Q: The target is the Polymerase/histidinol phosphatase N-terminal domain-containing protein from Candidatus Lokiarchaeota archaeon.

Target sequence: MIKELPRMNLHVHSTYSDGKDSISKIIEKFSSLDLQYIAITDHFSNSWKKDIIPTLNSADKINRYLKEISEARNQIEQNKTDLRILKGIEIDLGSSLQYINRLITPSQFDVILFEYLETPESIGFVKNLLKGWKRNFAQEKLPILGLAHFDPSNFIYGTLDLLITFLKDSQIYFEFNSRYSQYYSIKYKPFFEKLRKHKIPVAVGADSHSVKRLDDISEPLEMIGYYDLKSNYSHFLKNMEKRS

Starting nanobody, numbered sequentially along the chain: DVQLVESGGGLVQPGGSLRLSCAASGFTSSIFAWGWFRQAPGKEREFIGAIEWSRGDTYYAISERGRFTISRDNSKNTLYLQMNSLRPEDTAVYYCAAVLRGPYFSTVKESFPYWGQGTLVTVSS

Computed backbone of the complex, before any changes:
Amino acid sequence: MIKELPRMNLHVHSTYSDGKDSISKIIEKFSSLDLQYIAITDHFSNSWKKDIIPTLNSADKINRYLKEISEARNQIEQNKTDLRILKGIEIDLGSSLQYINRLITPSQFDVILFEYLETPESIGFVKNLLKGWKRNFAQEKLPILGLAHFDPSNFIYGTLDLLITFLKDSQIYFEFNSRYSQYYSIKYKPFFEKLRKHKIPVAVGADSHSVKRLDDISEPLEMIGYYDLKSNYSHFLKNMEKRS
Amino acid sequence: DVQLVESGGGLVQPGGSLRLSCAASGFTSSIFAWGWFRQAPGKEREFIGAIEWSRGDTYYAISERGRFTISRDNSKNTLYLQMNSLRPEDTAVYYCAAVLRGPYFSTVKESFPYWGQGTLVTVSS
């Protein structure tokens, strides 16, 4: 049933961060796969990763990154395919607000992922960030927002109801991630039922670091089906299609 | 107070193996990332590798990916560095370092603000 809906991978890393393949190689592989949507979402961080992996750490690097994605998008979409390539970024919430505000212009992206949202304080940080974006970019199209690879067992300083309210109020989708299947175990069934009940959008990201894993999305789709989240996934798809 | 204590250093012959441990205590919040660094005499501190705590992903300096393995034991709050095929060039003080989660969400200046005192590894015949 859910397998009949358009397939997506909204979480992919290139050599601009810790992925193994160039954007051009990723897009070439994507065009041969049974996927309709891909998002390139390389790392942005001035926290612990900044000295360990490449990151999108300067205006010049971000501009080259976005230009390379846009050129690949223009080539594919000019051939009147149903394929969509999204410009994205994965923001490490350990990064300072000053660093994010200096380098990130949110309207330049189609998708922004937040990683390491694990405390009530990190909810407050994101709310403050989004309030600033809404104020400073009010005349511009703002990106789709996603919560990357969230582990319910790590939200120990607050309640999962607080997270659900935040996702709903901020219109942030919940990512089902291919690399961390233990995050979606039956142990957390009540949480996933609340995602359904509160109509939180859900989507798929494979967290791909090589072209070999670009279509590794079957387990996320099975979990979305298992928790009866097909309508949440369909709603996300309709919203994404309207924006393109 | 967060404390990181390395152990397991010592003298080893070339081609040998050694396992370092880093015990952590005093946490008010959970760990973001744990890592190993080393500093040879007269050289700058060098990243070896790190583990992201919740996901278990490992990140290695390219030159070290084949001989060194990082692992953890969550029940003991301990990080390990398994070093194989040791060479005299691996002689250094080895440091454990950590980043914490929680109420300090934003803005430490250092990538890894918490450090152990180090353990010496000498590779020599």

A: All structures and changes in binding here are computed predictions rather than measurements.

Q: Does R55K, in the binder's CDR2, compromise binding relative to the start?

A: Yes, it is predicted to. R55 hydrogen-bonds to target Y116 and H149 and rests against Y180 and Y183, despite the like charge of nearby K49. Lysine keeps the charge without arginine's flat, branched tip, but this candidate has no reliable pose, so the cause is uncertain.

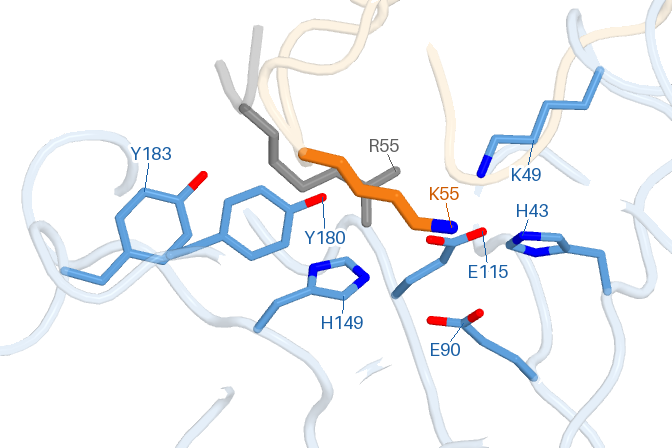
R55K overlaid on the earlier pose, with the old side chain gray, the new one orange and target residues, including K49, H149, Y180 and Y183, blue. Throughout, dashed lines are the polar contacts of just the one model drawn; the description keeps to bonds found in a majority of the models.

Q: Does the S29M candidate, edited in CDR1, still hold onto the target as well?

A: Yes, about as well in the model. Serine and methionine both only graze target Y157, so the longer side chain appears to add little. The start remains the incumbent.

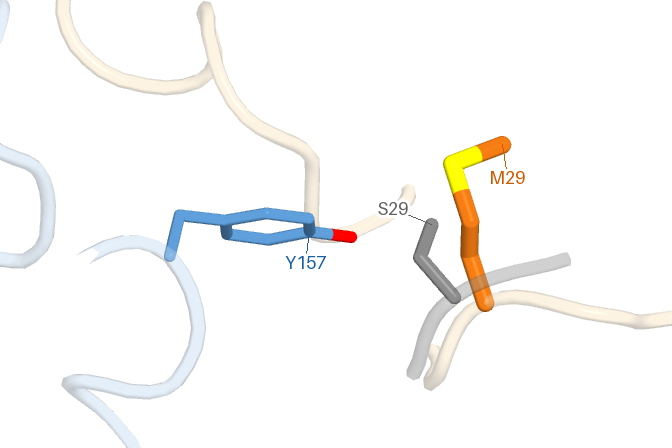
S29M beside target Y157, with the old binder overlaid on the new pose.

Q: Is F112W, in CDR3, going to bind the target worse?

A: Yes, far worse, by prediction. F112 nestles against the target's hydrophobic W48 and I52. Tryptophan's larger ring may not fit there, though the candidate cannot be placed with confidence.

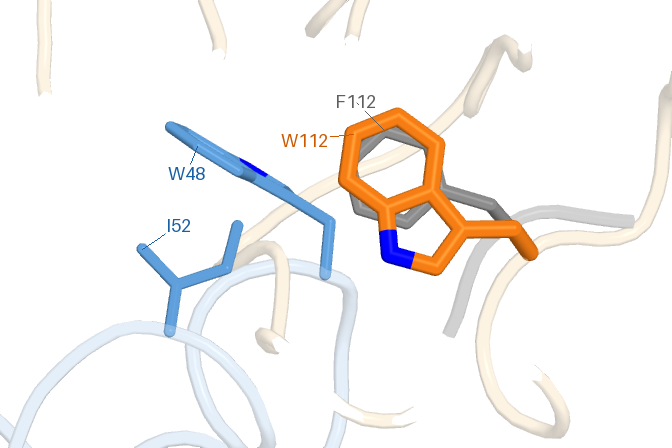
F112W overlaid on the earlier pose beside target W48 and I52.

Q: What would you anticipate from F32L in CDR1?

A: A large predicted improvement, making this the incumbent. F32 contacts target W48 and Y116, while leucine keeps only Y116. Hydrogen bonds appear from binder S30, E52 and R101 to target Y157, Y116 and N154, respectively, though binder D57 and F105 lose some packing. The smaller hydrophobic side chain may let the surrounding loops settle better.

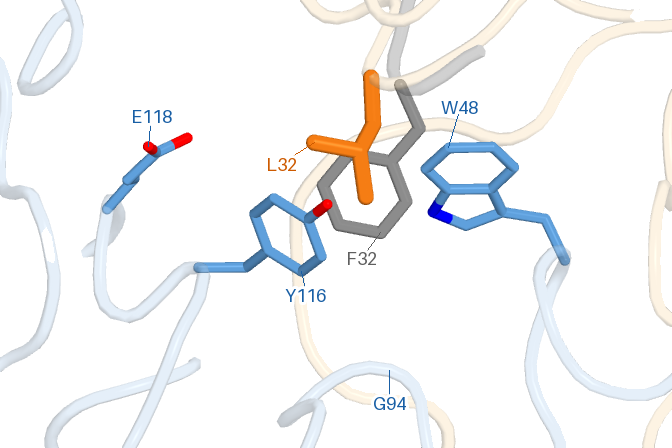
F32L with target W48, G94, Y116 and E118.

Q: Does S111H, in CDR3, compromise binding relative to the incumbent?

A: No, it is predicted to roughly match it. Histidine trades serine's contact with target W48 for S47 and K50, while hydrogen bonds from binder S30 and the K109 backbone disappear. Gains and losses may cancel, and the edit is not kept.

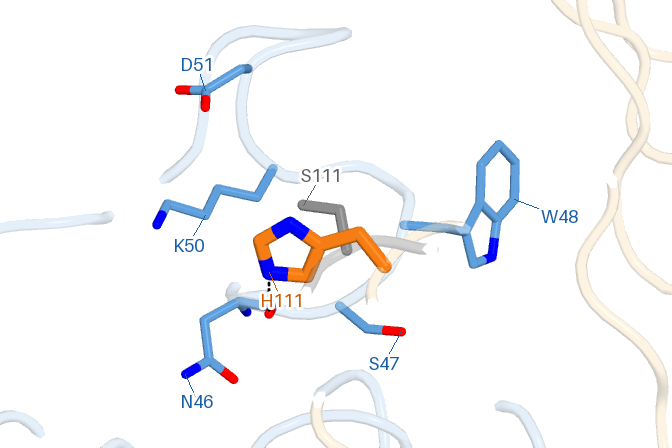
S111H with target S47, W48 and K50.

Q: With the framework edit Y59L, does the binder hold on as well as before?

A: No, its predicted hold is far weaker. Y59 spans target W48, I52 and I53, and leucine no longer reaches I53. Binder R55 gains contacts, but these apparently cannot replace the ring's coverage of this hydrophobic patch.

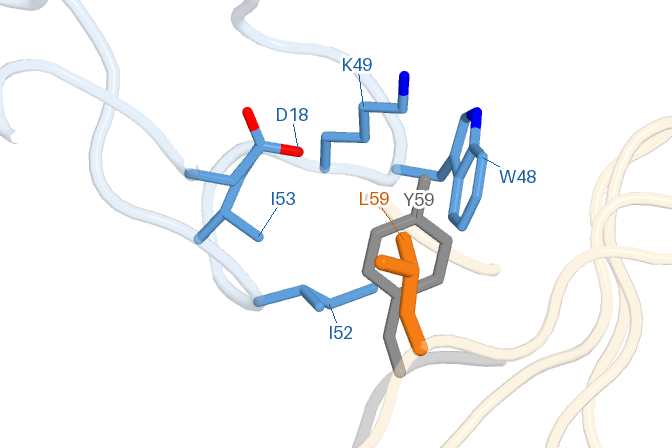
Y59L with target W48, I52 and I53.

Q: Is R101D, in CDR3, going to bind worse?

A: Yes, far worse in the model. R101 forms a salt bridge with target E118 and a hydrogen bond to N154, whereas the candidate finds no dependable pose. Aspartate is shorter and would probably be repelled by E118.

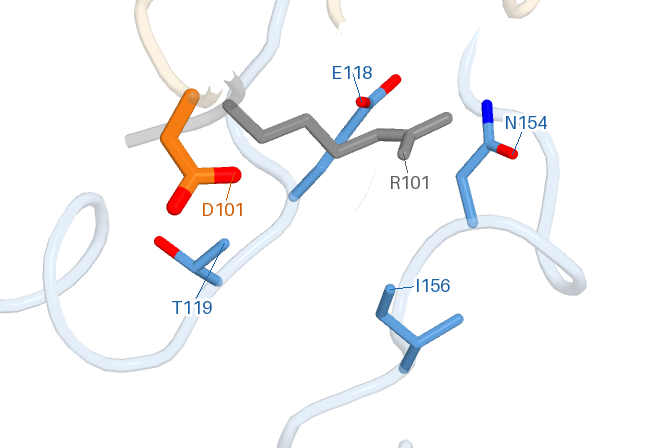
R101D overlaid on the earlier pose near target E118 and N154.

Q: If you tried E52M in CDR2, what would you anticipate?

A: A steep decline in predicted binding. E52 lies against target W48 and Y116 and hydrogen-bonds to the latter. Methionine lacks the carboxylate for that bond, a plausible cause, although its own placement is uncertain.

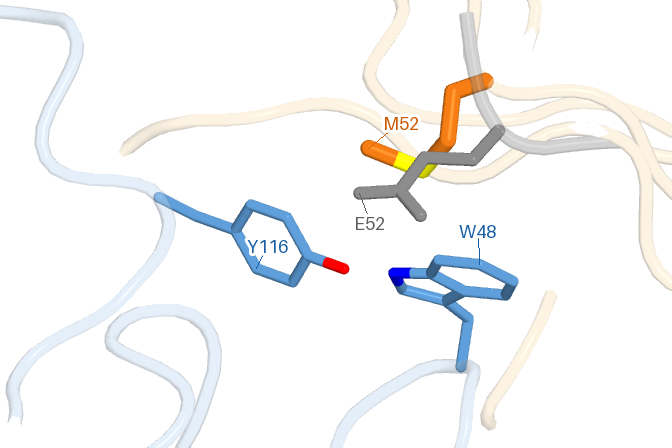
E52M with target W48 and Y116.

Q: Do P103S and F105G together, both in CDR3, compromise binding?

A: No, predicted binding is about level. Serine gives up proline's contacts with target E121, S122 and F125, and glycine only brushes the area around F125 where phenylalanine rests. Binder Y104 may compensate, now touching target L93 and S122 and hydrogen-bonding to the Y116 backbone. Neither edit is kept.

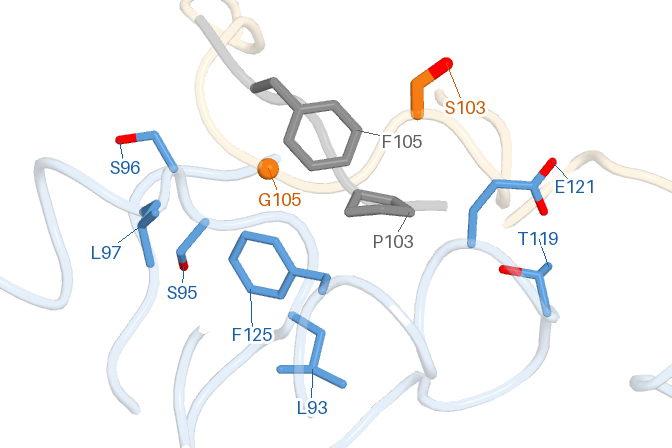
P103S and F105G with target L93, E121 and F125.

Q: Does a candidate with S30E in CDR1 and F112Y in CDR3 still hold on as well?

A: No, it is expected to hold on far less well. The edits alter both S30, which hydrogen-bonds to target Y157, and the ring lying against target W48 and I52. A hydroxyl might suit that oily patch poorly, but no trustworthy pose emerges, and neither edit can be blamed alone.

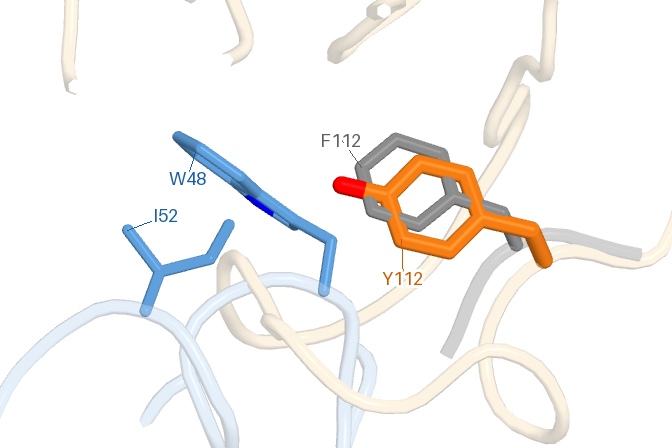
F112Y overlaid on the earlier pose beside target W48 and I52.

Q: Is R55G combined with P103R going to bind worse?

A: Yes, far worse, by prediction. Glycine loses R55's hydrogen bond to target H149 and only skims Y180 and its neighbours. R103 loses proline's seat on target E121, S122 and F125, scarcely reaching G94. This pair alone cannot show which loss matters.

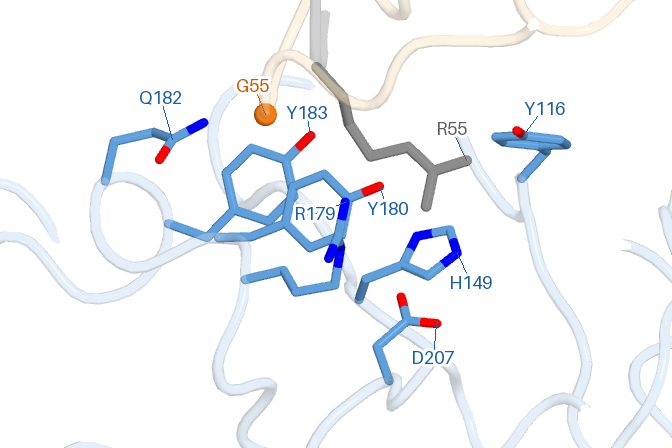
R55G with target H149, R179, Y180 and Y183.

Q: What would you anticipate from R55G alone?

A: Essentially no predicted change, so the incumbent stays. Contacts with target H149 and Y180 go, but the glycine backbone hydrogen-bonds to Y183. Arginine thus looks dispensable here, which leaves lysine's earlier decline unexplained. It also implicates P103R in the previous candidate, at least alongside R55G, perhaps through its bulk or charge.

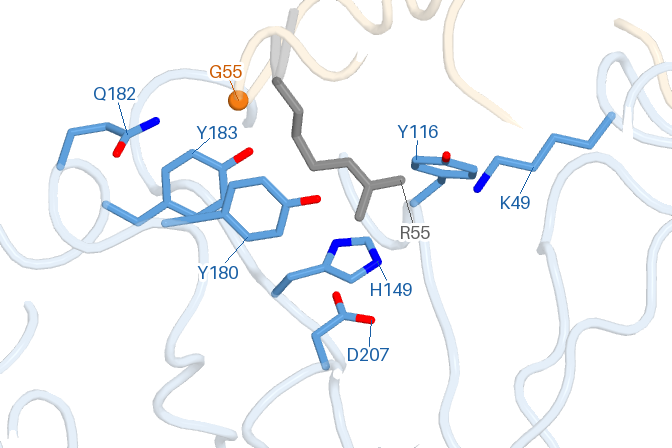
R55G with target Y116, H149, Y180 and Y183.

Q: Do D57Y in CDR2 and Y59M in the framework compromise binding?

A: Yes, severely, in the model. Tyrosine cannot reproduce D57's salt bridge to target R179 and may lose its hydrogen bond to Y180, while methionine removes the ring covering target W48, I52 and I53. Either could matter, and the candidate's pose is unresolved.

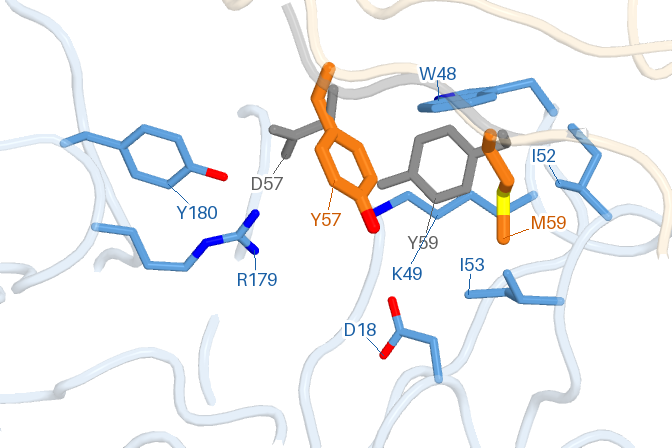
D57Y and Y59M overlaid on the earlier pose near target W48, I52, I53, R179 and Y180.

Q: With R55T and F112I, does the binder still hold on as well?

A: No, its computed hold is far weaker, with no convincing pose. R55's contacts with target H149 and Y180 and F112's with W48 and I52 are both at stake. The decline fits a preference for phenylalanine at 112, but threonine may contribute too.

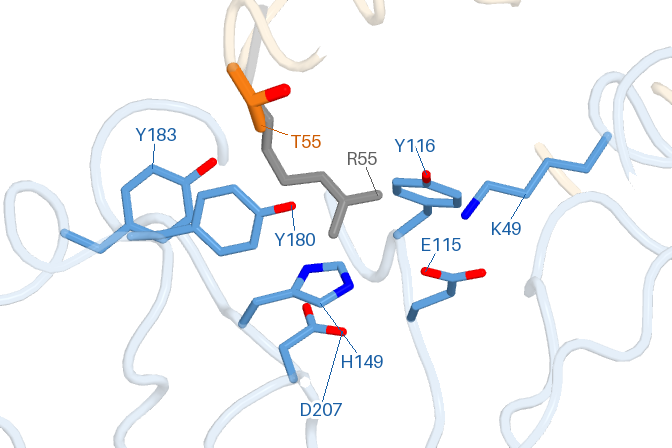
R55T with target Y116, H149, Y180 and Y183.

Q: Is a candidate with T107Q and S111G, both in CDR3, going to bind worse?

A: No, it is predicted to bind better, and becomes the incumbent. T107 has no stable contact, whereas glutamine hydrogen-bonds to the backbone of target L93 and S95 and lies against G94, S96 and F125. G111 replaces serine's packing against target W48 with backbone-to-backbone hydrogen bonds to N46 and W48. Binder S106 and E110 gain contacts, while K109 loses its bond to target K50. Glutamine's reach and glycine's flexibility may both help, but their shares cannot be separated.

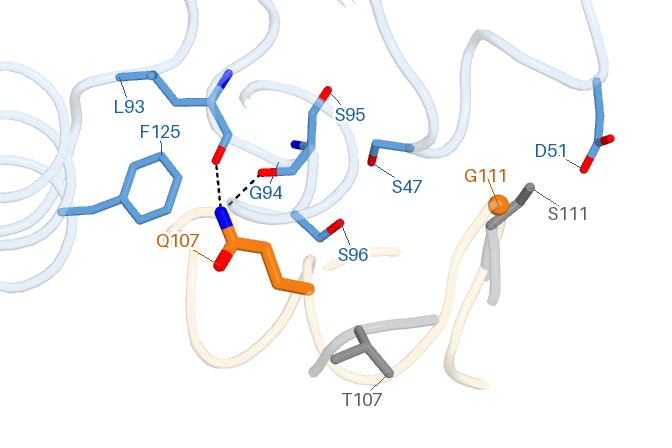
T107Q and S111G with target S47, L93, G94, S95 and F125.

Q: If you added F105G to this incumbent, what would you anticipate?

A: Essentially no change in predicted binding. Neither residue at 105 keeps a lasting contact with the target here, and some lost packing by binder R55, P103 and Q107 seems to cost little. The edit is not kept.

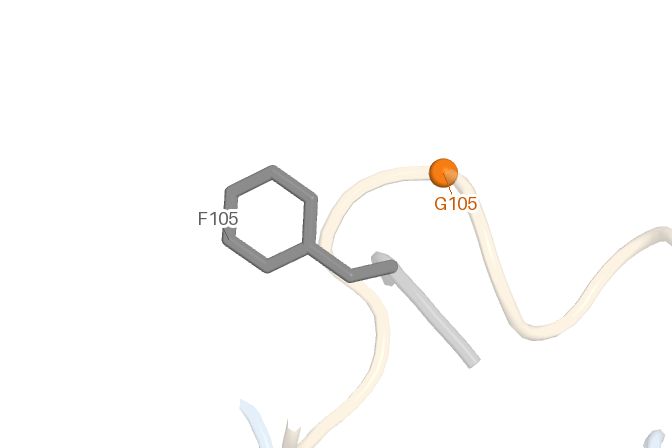
F105G, with no target residue close enough to draw.

Q: Which candidate is best overall?

A: The one carrying F32L, T107Q and S111G. It is predicted to bind far better than the start, with moderate confidence in its interface.

Its sequence is: DVQLVESGGGLVQPGGSLRLSCAASGFTSSILAWGWFRQAPGKEREFIGAIEWSRGDTYYAISERGRFTISRDNSKNTLYLQMNSLRPEDTAVYYCAAVLRGPYFSQVKEGFPYWGQGTLVTVSS

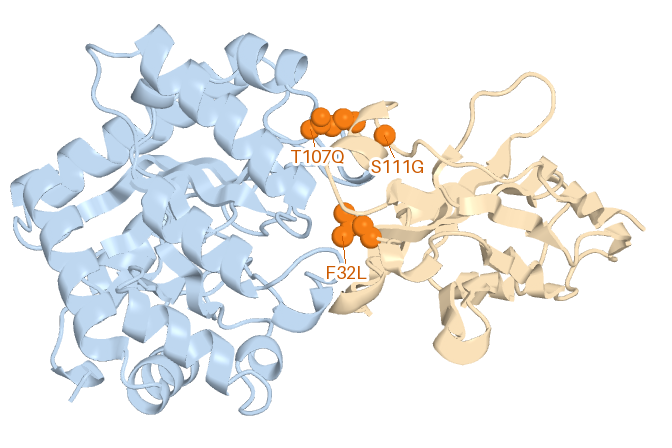
The whole final complex, with the target pale blue, the binder pale orange and the side chains changed by F32L, T107Q and S111G as orange spheres.

Q: What does this target want from a binder?

A: The predictions favor covering target W48, I52 and I53 with the binder's aromatic Y59 and F112, and placing leucine rather than phenylalanine at 32 against target Y116. Around that core they favor matched polar partners: binder E52 with target Y116, R101 with target E118 and, less certainly, D57 with target R179. In CDR3, glutamine at 107 and glycine at 111 are favored as a pair that hydrogen-bonds to the target's backbone.

Binder positions 29 and 105 look tolerant, and 55 accepts glycine, though lysine fares worse in the starting design. The predictions argue against replacing F112, shortening Y59 to leucine, putting methionine at 52, reversing the charge at 101, or adding arginine at 103 alongside R55G.